Designing a minibinder for a core-binding domain protein

How does a small helical protein cover a surface where oily patches lie among charged groups? Burying nonpolar side chains is generally favorable, but polar groups stripped of water need new partners. This is the problem posed by our target, a core-binding (CB) domain-containing protein from the Microgenomates group. All structures here are computed, as is every judgment of whether a change helps, harms or preserves binding; nothing is measured.

Target sequence: MPDTQSDSVKKDFIKYLDSLGLSPRSHKNYRSDLGYFLSWTILRIRSFGAYVESLTEVVPFLNKDLGREFKNYMTENSVPSKTINRRLSTLRHLSKFLTQSHVVDKDFAGGIENISSNYNKRPGINPVFNDFRSFLESEKVSPNTIKNYLSDIRHFLAWLENDNKQTGNLTN

Starting binder, 68 residues with two helices: GMTFEEVQEEVAKKIEEYLEEVRREGREEGYSEEEIEARVKGIRHTLTLLAPPISAYVQDQLEAEEEQ

The predicted pose of the binder on its target:
């Protein structure tokens, strides 16, 4: 079952990162940021009705609009400016690699500027549940089933937040 | 902070802990083992299907707490 080799673009990007002579911490951060970006991108693409599972399958959808949407998503979720800018740096490395490897013909991260350090505002709405709903709708899940799935996610997240406050397992 | 991969591993662990709580609550409410496992199976399916974006949300919350 060699399914891990189906994401050849991801494996090649990791090799590209290895070639840059990065500190272990920087390499760890870029891999983490890649995982975060993929989780968002895959959900976003699936919400449009296209089934993807890997960076290789995501590549045809990469464009400047998607790059700007990623930045906007993070600002709407009140992600700290330092974290946003680190993730945008990872995206720029990915775009450079894909362009240099002739996998894409345009720099999809071009023109995406870093966020100011004084951005750190916290809007009151969490839009991630809209993406969950849109994905489930694109999979033609019935409205009652979608309602139940979103309720299950909300209950889990509420339980997890309370558990973390009592144990600190995720932050301490 | 935790890397995304570390958050994914912890979320997977916490999903199973949460399912044990769902079982405990189901027994307290008088449901049969068959009914409880059907509910648990449905919840596991949902959380596993969306585990990567759930992990991204969790990572964002953890990093927001560190900035405070």
């Amino acid at each position: 079952m060699p399914d891990t080799q189906s994401d050849s673009v991801k494996k090649d990007f990791i090799k590209y990162l290895d070639s840059l002579g990065l500190s272990p911490r920087s390499h760890k951060n870029y891999r983490s940021d890649l995982g975060y970006f993929l989780s968002w991108t895959i959900l976003r693409i699936r919400s449009f009705g296209a089934y993807v599972e890997s960076l290789t399958e995501v590549v045809p959808f990469l464009n400047k609009d998607l790059g700007r949407e990623f930045k906007n998503y993070m600002t709407e979720n009140s992600v700290p400016s330092k974290t946003i800018n680190r993730r945008l740096s990872t995206l720029r490395h990915l775009s450079k690699f894909l362009t240099q490897s002739h996998v894409v013909d345009k720099d999809f991260a071009g023109g995406i500027e870093n966020i100011s350090s004084n951005y750190n505002k916290r809007p009151g709405i969490n839009p991630v549940f809209n993406d969950f709903r849109s994905f489930l709708e694109s999979e033609k899940v019935s409205p009652n089933t979608i309602k139940n799935y979103l309720s299950d996610i909300r209950h889990f997240l509420a339980w997890l937040e309370n558990d973390n406050k009592q144990t600190g397992n995720l932050t301490n | 902070g935790m890397t995304f991969e570390e958050v994914q591993e912890e979320v997977a662990k916490k999903i199973e802990e949460y399912l044990e709580e769902v079982r405990r609550e189901g027994r307290e409410e008088g449901y049969s083992e068959e009914e409880i496992e059907a509910r648990v199976k449905g919840i596991r399916h949902t959380l596993t299907l969306l585990a990567p974006p759930i992990s991204a949300y969790v990572q964002d919350q953890l990093e927001a707490e560190e900035e405070q």

Each step alters the parent sequence, meaning the best binder so far.

1. Problem: What is the verdict on F4T/A56Q? Solution: Highly detrimental in the prediction, so the parent stays. Binder F4 lies against target S32, G35, Y36 and S39, and binder A56 also meets Y36. Neither polar replacement keeps a steady contact, and the binder shifts. Lost nonpolar cover around target Y36 is a plausible cause.

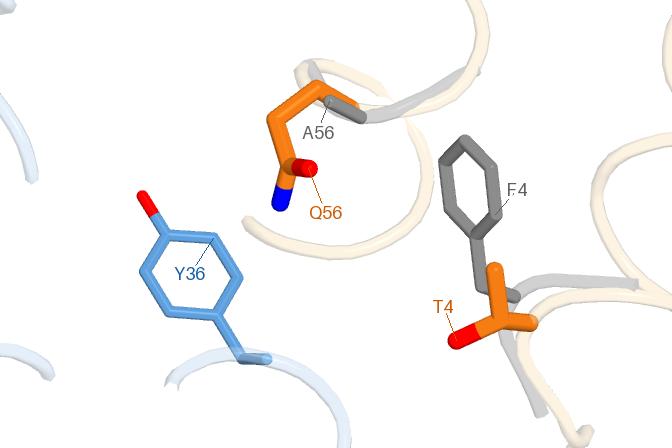
F4T/A56Q near target Y36, with the old binder overlaid on the new pose, old side chains gray, new ones orange and target residues blue. These views use one predicted model apiece and draw its polar contacts as dashes; a bond that most other predictions lack is treated as absent in the text.

2. Problem: Rank F4A/A64G against the parent sequence: which binds more strongly? Solution: The parent, by a wide predicted margin. Alanine at binder position 4 keeps the backbone hydrogen bond to target S32 but cannot reach Y36 or S39. Position 64 only grazes target P80 either way. The missing ring may be responsible, though glycine can also destabilize a helix.

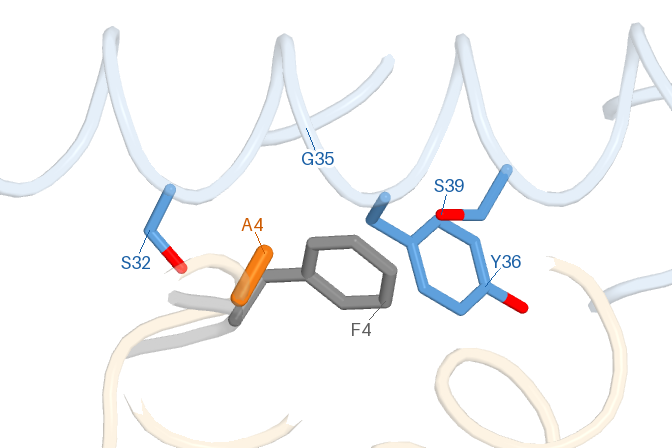
F4A beside target S32, G35, Y36 and S39.

3. Problem: What does K14L/E17Y do to the strength of the complex? Solution: Nothing notable is predicted, and the parent stays. Binder K14 forms a salt bridge with target D163, while binder E17 puts a like charge near it. The changes remove both interactions and keep contact with target W159, so loss and relief may cancel.

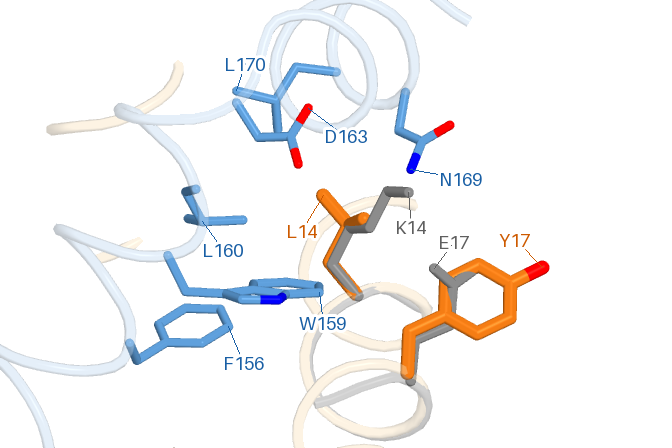
K14L/E17Y with target F156, W159, L160, D163, N169 and L170.

4. Problem: What is the verdict on I54F? Solution: Beneficial, as computed, and it is carried forward. In the binder's second helix, isoleucine touches target F132 and I153, whereas phenylalanine reaches L157 and L160. Binder L49 and L50 pick up target F132 and I153, respectively. The larger ring probably fills this hydrophobic surface better, despite some contacts lost elsewhere.

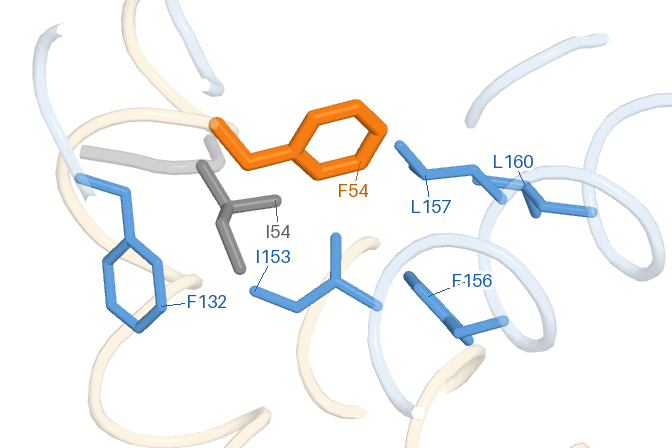
I54F among target F132, I153, F156, L157 and L160.

5. Problem: Which binds more strongly, A56L/Q59M or the parent sequence? Solution: The variant is predicted stronger and becomes the parent. Binder L56 keeps alanine's contact with target Y36 and extends to W40. Binder M59 rests against Y36 as glutamine does. Larger or less polar side chains seem to suit these aromatic rings, but the credit cannot be divided.

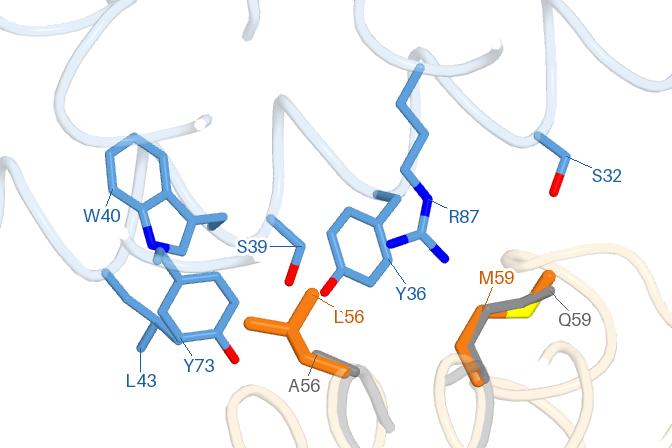
A56L/Q59M with nearby target residues, including Y36 and W40.

6. Problem: How does T46Y affect the strength of the complex? Solution: Its modelled strength is about the same, so the parent stays. Tyrosine retains threonine's contacts with target Y149 and D152 but loses I153, and binder H45 lets go of target Y149. The extra bulk apparently buys nothing.

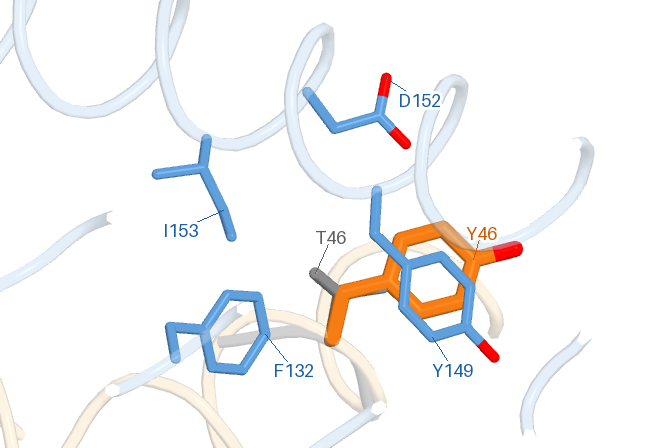
T46Y beside target F132, Y149, D152 and I153.

7. Problem: What is the verdict on L49W/D60V? Solution: Severely detrimental by prediction, and both are dropped. In the parent, binder L49 touches target F132 and Y149, while binder D60 hydrogen-bonds to target Y36 and pairs with R87. The variant cannot be placed reliably, so its contacts are unknown. Valine cannot make those polar bonds, and tryptophan may crowd its site.

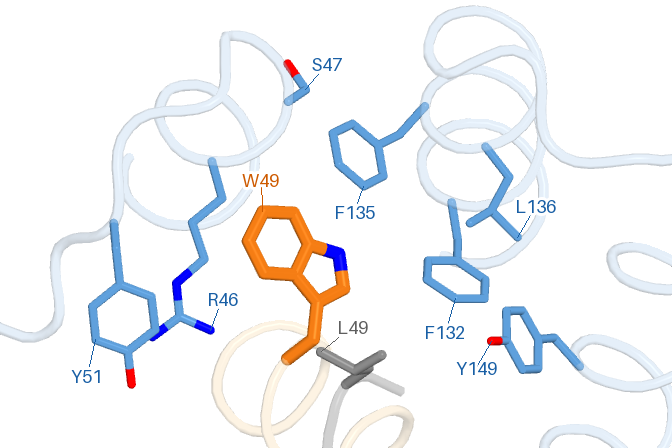
L49W with target residues including F132, F135, L136 and Y149.

8. Problem: Rank G1Y/F4I against the parent sequence. Solution: The parent is expected to bind more strongly and remains. Binder G1 only brushes target K28, whereas tyrosine leans on it and hydrogen-bonds to N29. Binder I4, however, keeps only target G35 and Y36, giving up S32 and S39. The gain at the terminus seems unable to repay the lost ring.

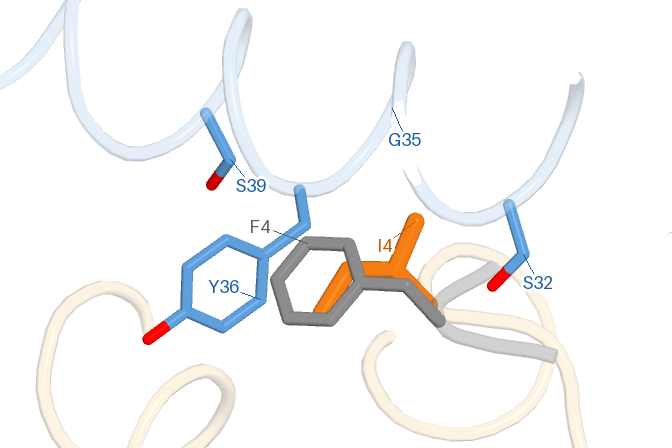
F4I beside target S32, G35, Y36 and S39.

9. Problem: What does T46V/V58I do to the complex? Solution: It strengthens it in the prediction, and both changes are kept. Binder V46 holds target Y149 and I153 but drops threonine's contact with D152. Position 58 skims target L170 before and after, and now T171 too. Swapping a hydroxyl for a methyl may suit the nonpolar neighbors, but the contacts do not clearly explain the gain.

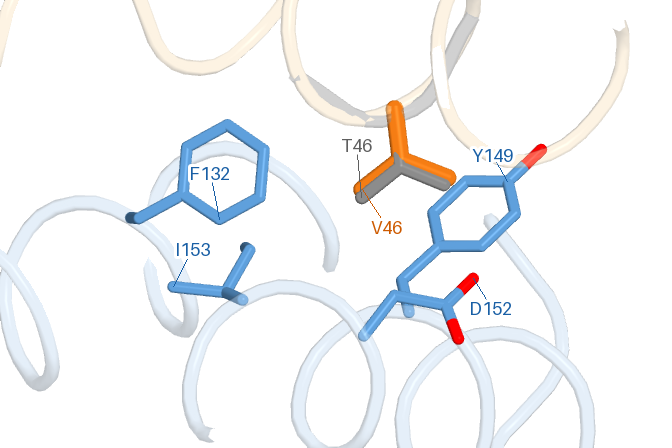
T46V beside target F132, Y149, D152 and I153.

10. Problem: What is the verdict on L50F/Q61E? Solution: Beneficial, as modelled, giving a new parent. Binder F50 keeps leucine's contacts with target F132 and I153 and trades F156 for V128 and L157. Binder Q61 has no steady partner, but glutamate forms a salt bridge with target R122. Fuller hydrophobic packing, charge pairing or both could be responsible.

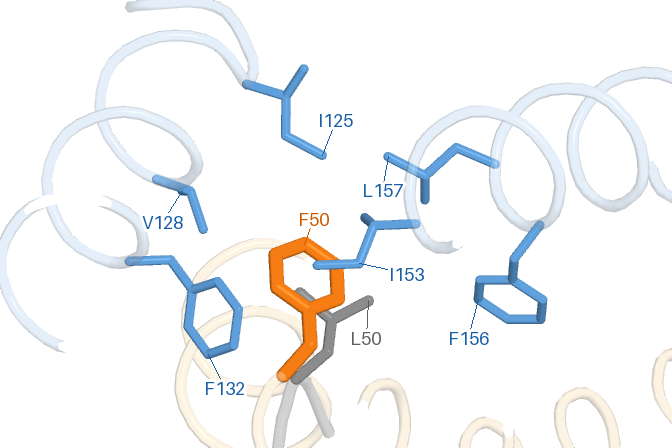
L50F among target I125, V128, F132, I153, F156 and L157.

11. Problem: Which binds more strongly, D60E or the parent sequence? Solution: The parent, by a large computed margin. Glutamate keeps aspartate's interactions with target Y36, V79 and R87, yet binder A64 and E67 lose target P80 and K82, respectively. Perhaps the extra methylene displaces the end of the helix, although the contacts hardly account for so large a penalty.

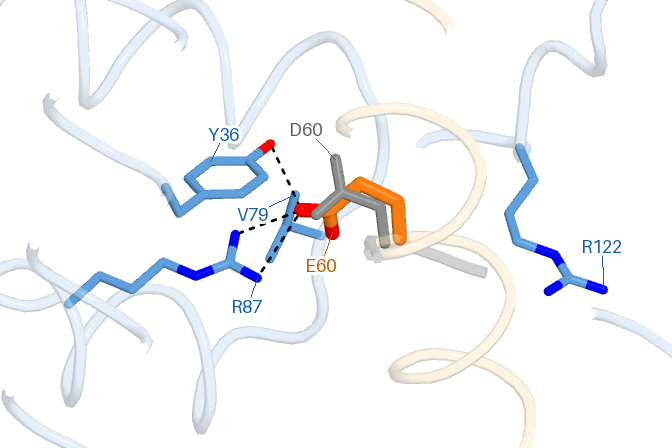
D60E with target Y36, V79, R87 and R122.

12. Problem: What does G1W/F4S do to the strength of the complex? Solution: It is predicted to weaken it greatly, so the parent stays. Binder S4 holds none of the ring's contacts, and the binder shifts. Position 1 exchanges a backbone hydrogen bond to target K28 for contacts with K10, I14 and R31. Again, a bulky terminus seems a poor substitute for binder F4.

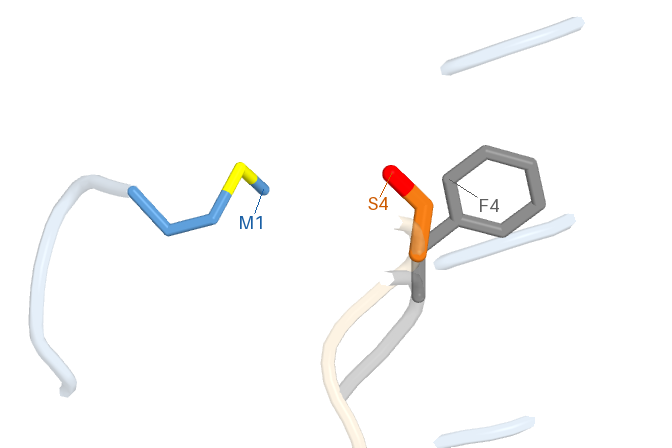
F4S with target M1, the old binder overlaid on the new pose.

13. Problem: What is the verdict on F50L/L56F? Solution: Detrimental, as computed, and neither is kept. Binder L50 retains target I153 but loses V128, F132 and L157. Binder F56 adds target S39 and L43 to Y36 and W40, while binder P53 loses L43. Thinner packing at 50 is a likely cost, though the new ring may also crowd its neighbors.

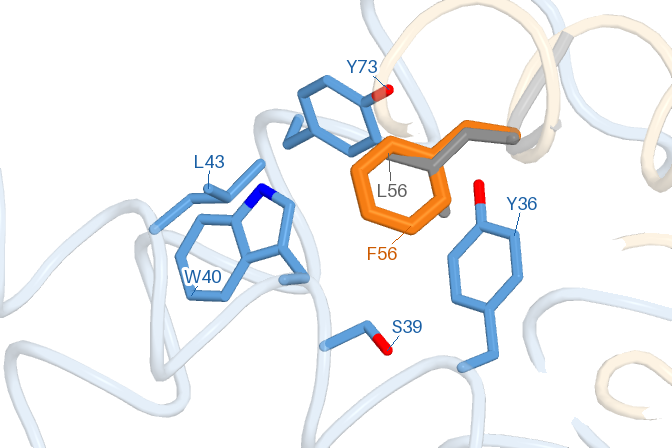
L56F among target Y36, S39, W40, L43 and Y73.

14. Problem: Rank L49K/Y57P against the parent sequence. Solution: The parent is predicted to bind far more strongly and stays. Binder L49 touches target F132, and binder Y57 covers target G124, I125 and V128. Neither replacement finds a lasting partner, and the binder moves. Proline probably disrupts the helix, and lysine's charge is a poor match for a nonpolar patch.

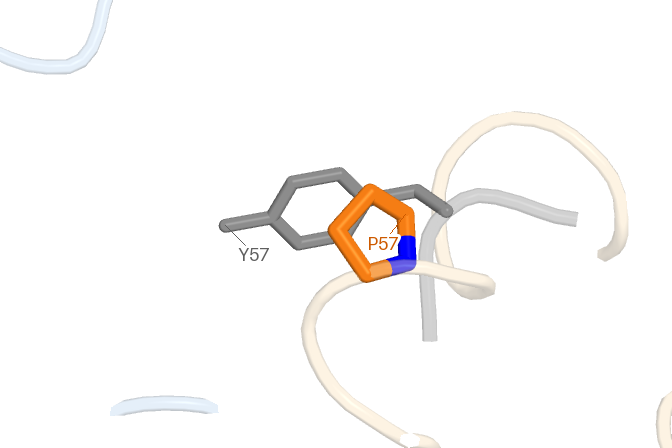
Y57P, with the old binder overlaid on the new pose and no target residue near enough to draw.

15. Problem: How does F4Y/E61Y affect the strength of the complex? Solution: No notable difference is predicted, so the parent stays. Binder Y4 preserves phenylalanine's contacts and adds a hydrogen bond to target S39. Binder Y61 replaces the salt bridge to target R122 with a hydrogen bond and packing, and also touches T171. Both positions keep their partners, which may explain the tolerance.

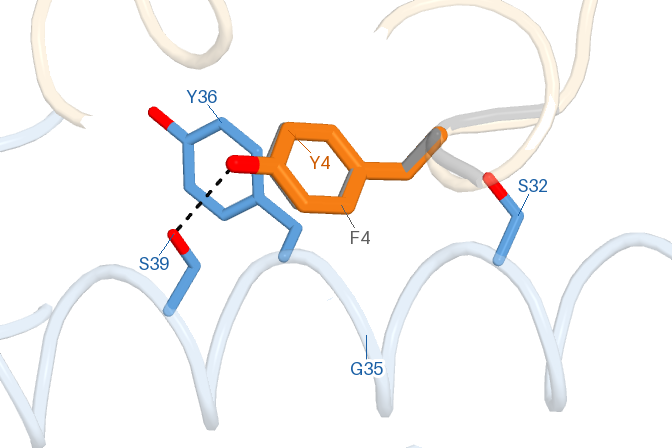
F4Y beside target S32, G35, Y36 and S39.

16. Problem: What is the verdict on I43L/P53M? Solution: Strongly detrimental in the prediction, and both are discarded. Binder L43 presses against target D152, which isoleucine only grazes. Binder M53 keeps proline's contact with target L43 and adds D131. Meanwhile binder L47, L49 and F50 lose target I153, F132 and L157, respectively. Trading hydrophobic contacts for nonpolar contact with acidic groups is plausibly a bad bargain.

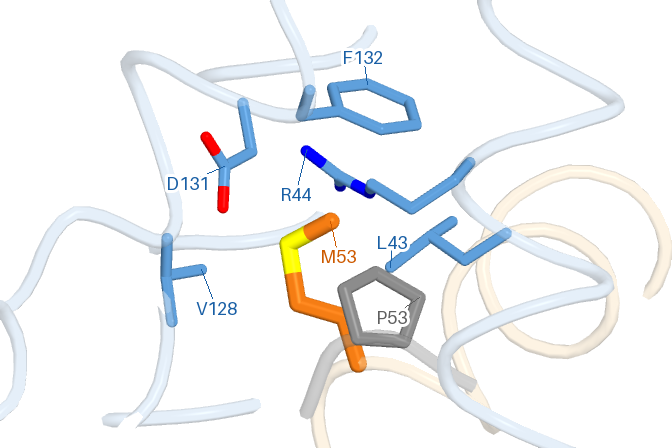
P53M with target L43, R44, V128, D131 and F132.

17. Problem: Which binds more strongly, Y57F or the parent sequence? Solution: Neither; they look equivalent as modelled, and tyrosine stays. Both rings lie against target G124, I125 and V128, suggesting that the hydroxyl contributes little.

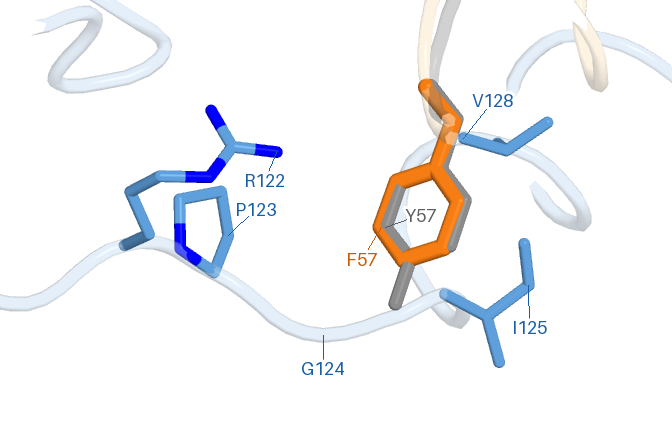
Y57F beside target R122, P123, G124, I125 and V128.

The best design emerges from step 10 and carries T46V/L50F/I54F/A56L/V58I/Q59M/Q61E. It is predicted to bind far better than the start, with a confidently modelled interface.

Final sequence: GMTFEEVQEEVAKKIEEYLEEVRREGREEGYSEEEIEARVKGIRHVLTLFAPPFSLYIMDELEAEEEQ

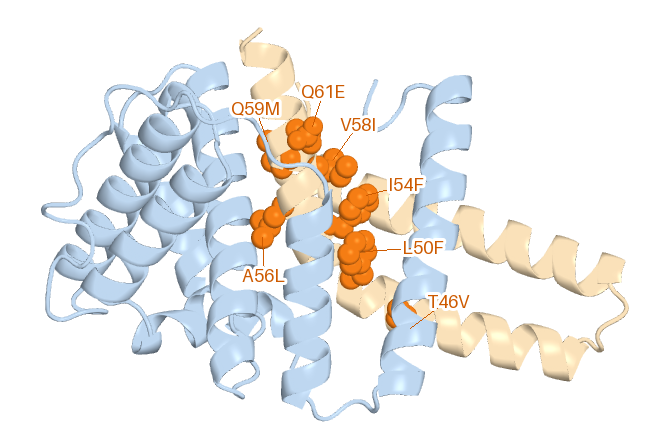
The final complex, with the target pale blue, the binder pale orange and side chains that differ from the start as orange spheres.

What, then, does this target want? The predictions favor a broad hydrophobic face on the binder's second helix, with phenylalanines at 50 and 54 covering target I125, V128, F132, I153, L157 and L160. Only F54 shows its benefit in isolation. Binder V46 against target Y149 and I153, and binder L56 and M59 around target Y36, belong to favorable pairs of changes. Positions 4 and 57 appear to want an aromatic ring, either phenylalanine or tyrosine, facing target Y36 and I125, respectively.

Among polar contacts, the predictions favor aspartate at binder position 60, meeting target Y36 and R87, where even glutamate fares badly. Position 61 seems more accommodating, with glutamate or tyrosine engaging target R122.

They disfavor variants with a nonaromatic residue at 4, lysine or tryptophan at 49, methionine at 53, proline at 57 or valine at 60, although each comes with a second change that may share the blame. Added bulk appears useful when it reaches nonpolar target surface and leaves the main existing contacts in place.